The target was the magnetosome protein MamA from Paramagnetospirillum magneticum.

Target sequence: MSSKPSDILDEVTLYAHYGLSVAKKLGMNMVDAFRAAFSVNDDIRQVYYRDKGISHAKAGRYSQAVMLLEQVYDADAFDVDVALHLGIAYVKTGAVDRGTELLERSLADAPDNVKVATVLGLTYVQVQKYDLAVPLLIKVAEANPINFNVRFRLGVALDNLGRFDEAIDSFKIALGLRPNEGKVHRAIAFSYEQMGRHEEALPHFKKANELDEGASV

Starting nanobody, numbered sequentially along the chain: QVQLQESGGGLVQPGGSLRLSCAASGFDFSDSNLSWVRQAPGEGREWVSDILAGGNVTFYADSVKGRFTIARDNVKNTLYLLMDSLKSDDTAVYYCARVDQDDDDDWEPKYDHWGQGTQVTVSS

All structures and outcomes described here were predicted by computation, and none was measured in an experiment.

Following D50F/Q101Y/P109H, the binder was predicted to bind MamA more weakly than the starting design. The substitutions put aromatic rings in place of an acid in CDR2 and a glutamine and a proline in CDR3. Neither design could be placed reliably on the target, so contacts could not explain the decline. The starting design remained the current lead.

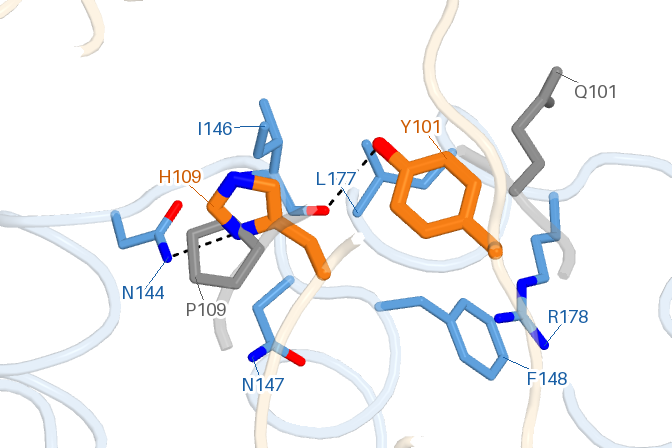
Q101Y and P109H are shown with target residues Asn144, Ile146, Asn147, Phe148, Leu177 and Arg178, with old side chains in gray, new ones in orange and the target's in blue. Here and below, any dashes link polar atoms that lie close in one sampled model; a bond that most other predictions lack is treated as absent in the text.

Judged against the current lead, the E108D variant's predicted hold on the target was looser. This CDR3 substitution kept the negative charge and shortened the side chain by one methylene. Reach may have mattered, but the binding geometry was too uncertain to tell.

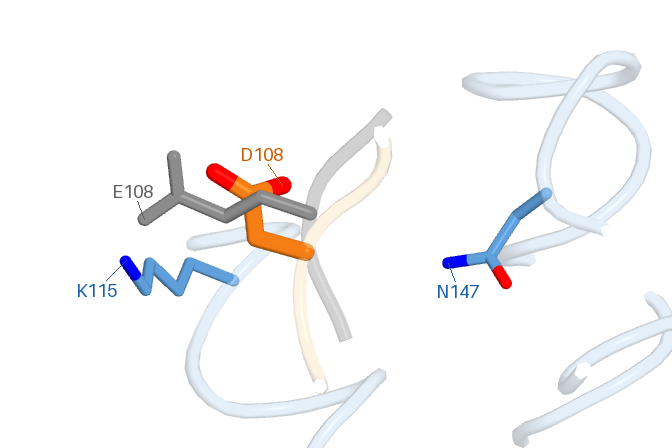
E108D is shown with target residues Lys115 and Asn147.

Carrying Q101Y alone, the binder was expected to bind worse than the current lead. Exchanging this CDR3 amide for a bulky phenol was therefore unfavorable even without the substitutions at positions 50 and 109. There were again no dependable contacts to show why.

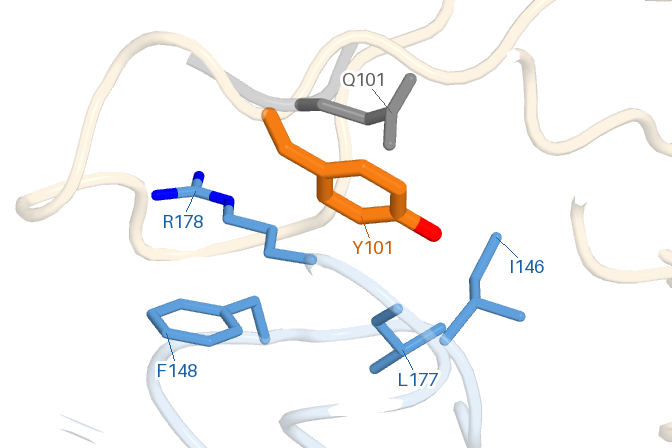
Q101Y is shown with target residues Ile146, Phe148, Leu177 and Arg178.

Following Q101E, the binder's computed binding was weaker. Glutamate has nearly the shape of glutamine, but it added another charge to a CDR3 already crowded with acids. That excess was a possible cause, although the binder's orientation remained unresolved.

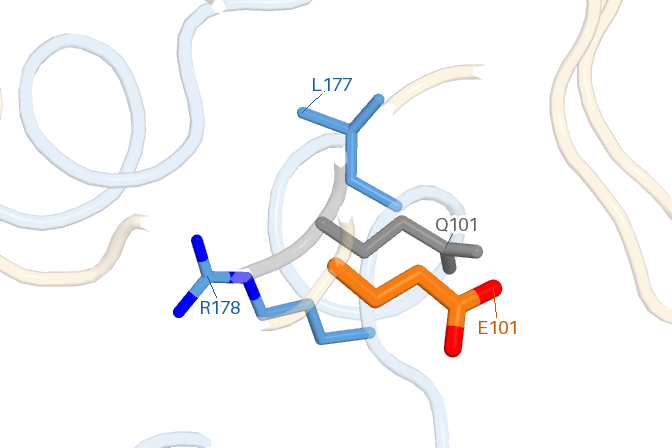
Q101E is shown with target residues Leu177 and Arg178.

Against the current lead, the F59V/V99I/E108H/Y111M variant's modelled hold was looser. It removed aromatic rings from CDR2 and CDR3, enlarged Val99 and replaced the acid at position 108 with histidine. With no trustworthy complex before or after, the loss could not be traced to any one substitution.

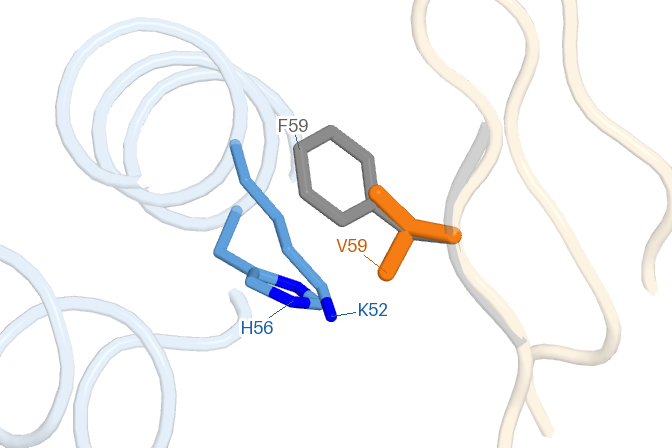
F59V is shown with target residues Lys52 and His56, with the old binder laid onto the new pose.

With L52I/F59I/D103W/E108Q, the binder was predicted to bind worse than the current lead. CDR2 received two branched isoleucines, while CDR3 lost two acids and gained a tryptophan. Reducing the loop's negative charge in this combination did not produce a well-defined binding mode.

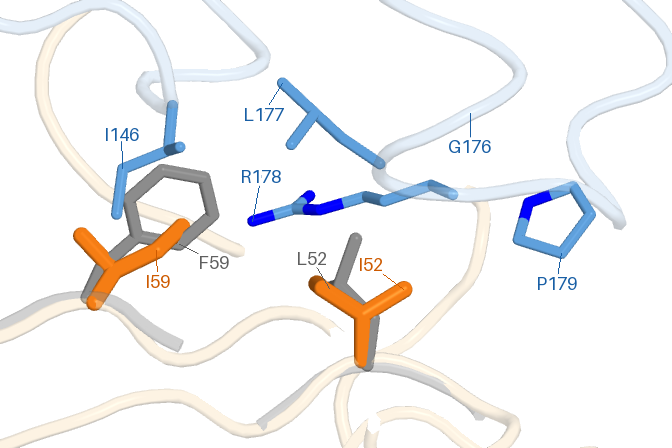
L52I and F59I are shown with target residues Ile146, Gly176, Leu177, Arg178 and Pro179, with the old binder laid onto the new pose.

Following D50W/Q101D/D102W/W107S, binding was computed to be weaker. Tryptophans replaced acids in CDR2 and CDR3, position 101 became acidic, and the existing Trp107 gave way to a small polar serine. The binder's placement was still uncertain and offered no explanation, and the starting design stayed the current lead.

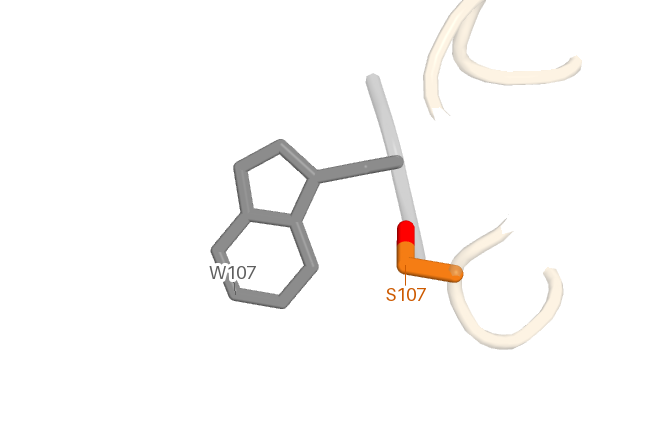
W107S is shown with the old binder laid onto the new pose and no target residue near enough to be drawn.

Judged against the current lead, the D28T/A53R/W107L variant's predicted hold was far firmer. The binder now took up a defined position on MamA. Leu107 in CDR3 lay against the target's helical residues Lys115 and Val119. Arg53 in CDR2 hydrogen-bonded to the backbone of target Gly176 and Leu177 and rested on Pro179, while Thr28 in CDR1 made no consistent contact.

Leucine plausibly suited a surface formed by a valine and the hydrocarbon stem of a lysine, and arginine is a good donor to backbone carbonyls. This variant alone could not divide the credit, however. All three substitutions were carried forward in the new current lead.

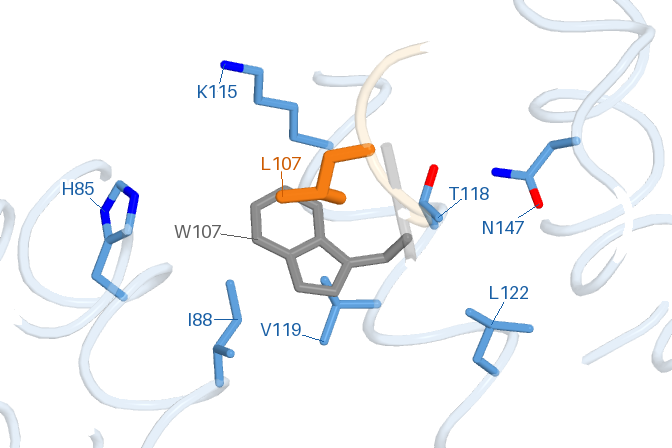
W107L is shown with target residues His85, Ile88, Lys115, Thr118, Val119, Leu122 and Asn147.

Carrying D105Q/D106N/L107N/Y111F, all in CDR3, the binder was expected to bind worse than the current lead. Asp106 had contacted target Leu122 and hydrogen-bonded to Asn149 and, through its backbone, to Asn147. Its replacement kept none of this, and Gln105 lost a marginal contact with target Asn147. Asn107 shifted from target Lys115 and Val119 to Thr118 and Leu122, taking up a backbone hydrogen bond to Asn147.

Phe111 sat more closely on target Ile146, and Asp104 reached target Asn149. However, Phe59 left target Arg151, and the backbone bond from Asp103 to target Arg178 disappeared. The loop seemed to have settled less favorably as a whole, with no single substitution clearly responsible.

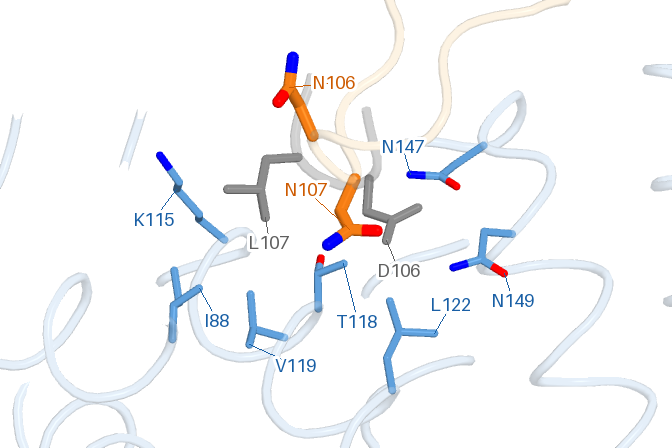
L107N and D106N are shown with target residues Lys115, Thr118, Val119, Leu122, Asn147 and Asn149.

Following L107N alone, the binder was predicted to bind more weakly. Asparagine stayed against target Lys115 but lost Val119, suggesting that a polar group of similar size could not replace leucine on this nonpolar patch. Binder residues Phe59, Asp103 and Asp106 also lost their respective links to target Arg151, Arg178 and Asn147. New contacts, including a salt bridge from Asp106 to target Lys92, evidently did not compensate.

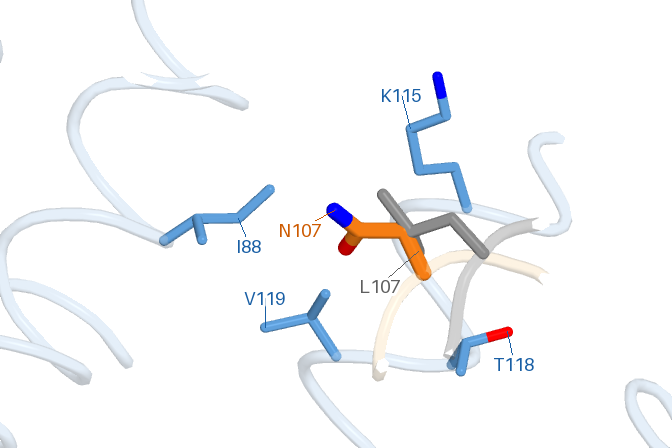
L107N is shown with target residues Ile88, Lys115, Thr118 and Val119.

Compared with the current lead, the D104G variant had a looser computed hold. Asp104 in CDR3 had formed a salt bridge with target Arg178, whereas glycine only grazed that residue and Asn149. The neighboring Asp103 took over the bridge, but Phe59 came away from target Arg151 and Ile173, and Arg53 lost its bond to target Leu177. An acid at position 104 probably allowed the loop to reach the arginine without disturbing CDR2, although glycine's flexibility could also have contributed to the loss.

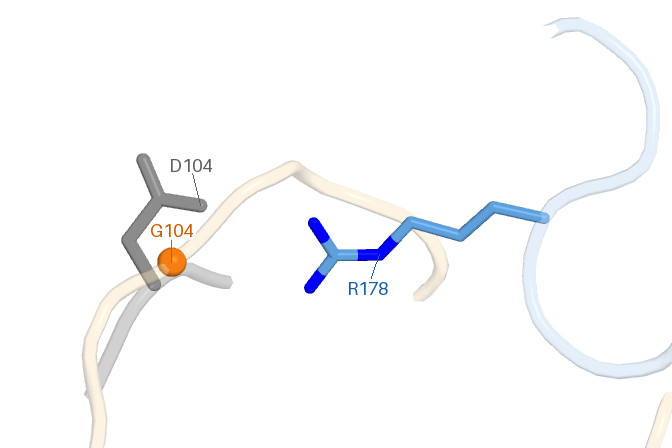
D104G is shown with target residue Arg178.

Carrying the reversion R53A, the binder was predicted to bind much like the current lead. Alanine gave up the hydrogen bonds to the target backbone at Gly176 and Leu177 and the contact with Pro179, while binder Gln101 picked up a bond to target Leu177. Arg53 thus appeared dispensable despite its contacts. Since Thr28 had no stable contact, this pointed indirectly to W107L as the likeliest source of the earlier large gain. The current lead kept Arg53.

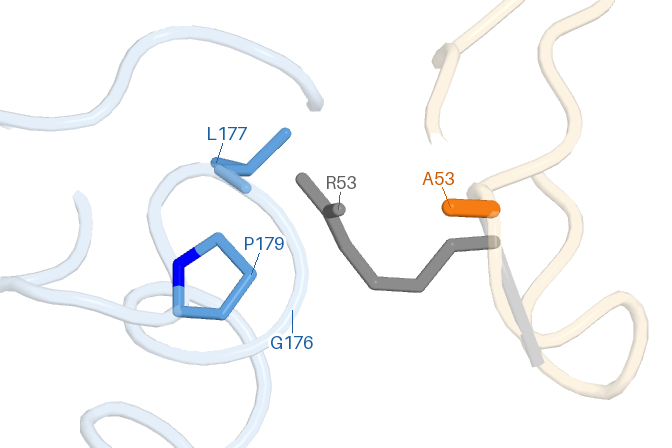
R53A is shown with target residues Gly176, Leu177 and Pro179.

Following D106G, modelled binding was weaker. Glycine preserved the backbone hydrogen bond to target Asn147 but lost the aspartate's contacts with Leu122 and Asn149. Elsewhere, Arg53 lost its bonds to the target backbone and Asp103 its bond to target Arg178. Either the missing contacts or a more flexible CDR3 could have accounted for the result.

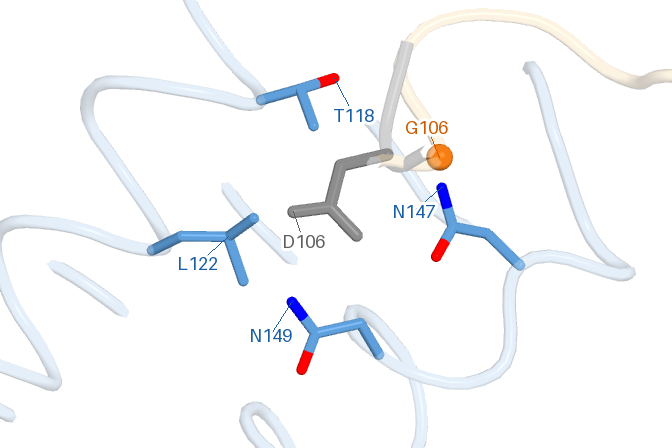
D106G is shown with target residues Thr118, Leu122, Asn147 and Asn149.

Judged against the current lead, the N56D/D100N/D106A/K110S variant's predicted hold was firmer. Position 56 in CDR2 and positions 100 and 110 in CDR3 had no lasting contact with MamA before or after. Ala106 kept only the backbone bond to target Asn147, and the same Arg53 and Asp103 bonds vanished as with glycine. This time, Gln101 gained a hydrogen bond to the backbone of target Leu177.

Similar losses had now accompanied opposite outcomes, so the Asp106 side chain was apparently not essential. Alanine may have restrained the loop better than glycine, or the other substitutions may have helped indirectly through loop shape or charge distribution. None was isolated, and all four were carried forward in the new current lead.

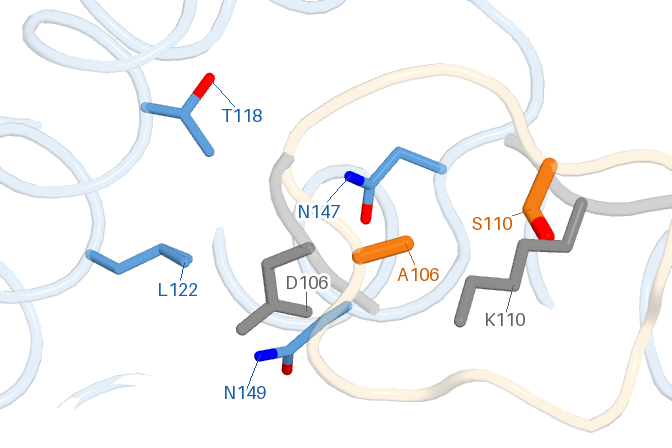
D106A and K110S are shown with target residues Thr118, Leu122, Asn147 and Asn149.

With L34M/Q101V/D102E/L107F, the binder was expected to bind far worse than the current lead. Gln101 had hydrogen-bonded to target Leu177 and Arg178, whereas valine only brushed the arginine. Met34 in CDR1 made no regular contact, like the leucine before it, and Glu102 lost a faint contact with target Arg178. The larger Phe107 kept target Thr118 and Val119, added Ile88, Leu122 and a backbone bond to Asn147, and left Lys115.

The Asp104 salt bridge to target Arg178 broke, as did the Ala106 bond to target Asn147 and the Pro109 contact with target Asn144. New backbone bonds to target Arg178 and a Phe59 contact with target Ile146 did not rescue the variant. The ring may have displaced CDR3, or valine may have removed an anchor, but their effects could not be separated.

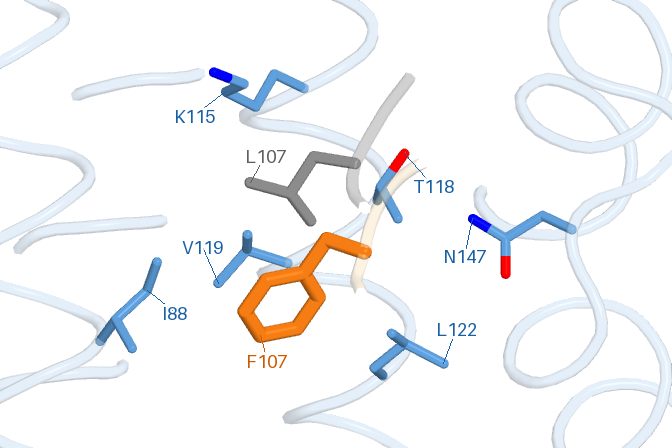
L107F is shown with target residues Ile88, Lys115, Thr118, Val119, Leu122 and Asn147.

Following V57I, the binder was predicted to bind more strongly. Val57 in CDR2 had made no persistent contact, while isoleucine, longer by one carbon, just reached the target's helical residues Lys172, Ile173 and Gly176. Gln101 lost its hydrogen bond to target Leu177. A little extra nonpolar coverage may have helped, though such light contacts explained the gain only in part. This variant became the current lead.

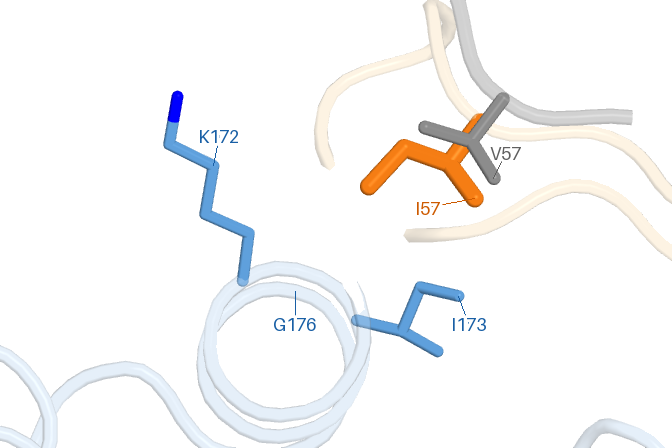
V57I is shown with target residues Lys172, Ile173 and Gly176.

The best design overall carried D28T/A53R/N56D/V57I/D100N/D106A/W107L/K110S. It was predicted to bind far better than the starting design, with moderate confidence in the modelled interface.

Final sequence: QVQLQESGGGLVQPGGSLRLSCAASGFTFSDSNLSWVRQAPGEGREWVSDILRGGDITFYADSVKGRFTIARDNVKNTLYLLMDSLKSDDTAVYYCARVNQDDDDALEPSYDHWGQGTQVTVSS

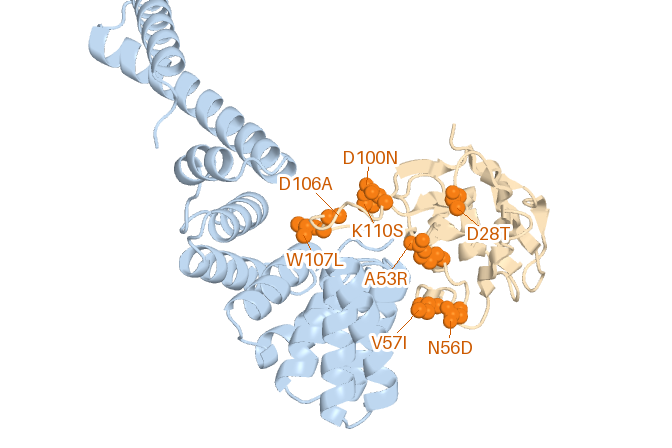
The whole final complex is shown with MamA in pale blue, the binder in pale orange and the side chains that differ from the start as orange spheres.

The predictions favored a CDR3 that combined compact nonpolar packing with well-placed acids. Leu107 lay on target Lys115, Thr118 and Val119, and Asp104 paired with target Arg178, and single substitutions supported both choices. Asp105 and Glu108 formed further salt bridges with target Lys92 and Lys115, respectively, though neither was changed alone once the binder had a defined position. Gln101 and Ala106 made backbone hydrogen bonds to target Arg178 and Asn147, so side chains that preserve the loop's shape seemed preferable there.

The favored design also covered the neighboring surface with mostly nonpolar residues. Phe59 lay on target Pro145, Arg151 and Ile173, Leu52 on target Gly176 and Leu177, framework Trp47 on target Pro145, Val99 and Asp50 on target Ile146, and Pro109 on target Asn144. Asn33 added a hydrogen bond to the backbone of target Leu177. These roles rested on the modelled structure, whereas direct comparisons favored isoleucine over valine at position 57 and allowed either arginine or alanine at 53.

The predictions disfavored asparagine at binder position 107, glycine at 104 or 106, and every variant that replaced Gln101 or Phe59, although many of those carried other substitutions or lacked a reliable structure. Phenylalanine at 107 was suspect but never tested alone. On balance, they favored keeping leucine at 107, an acid at 104 and the CDR3 backbone contacts intact, while adding modest nonpolar bulk at the edge of CDR2.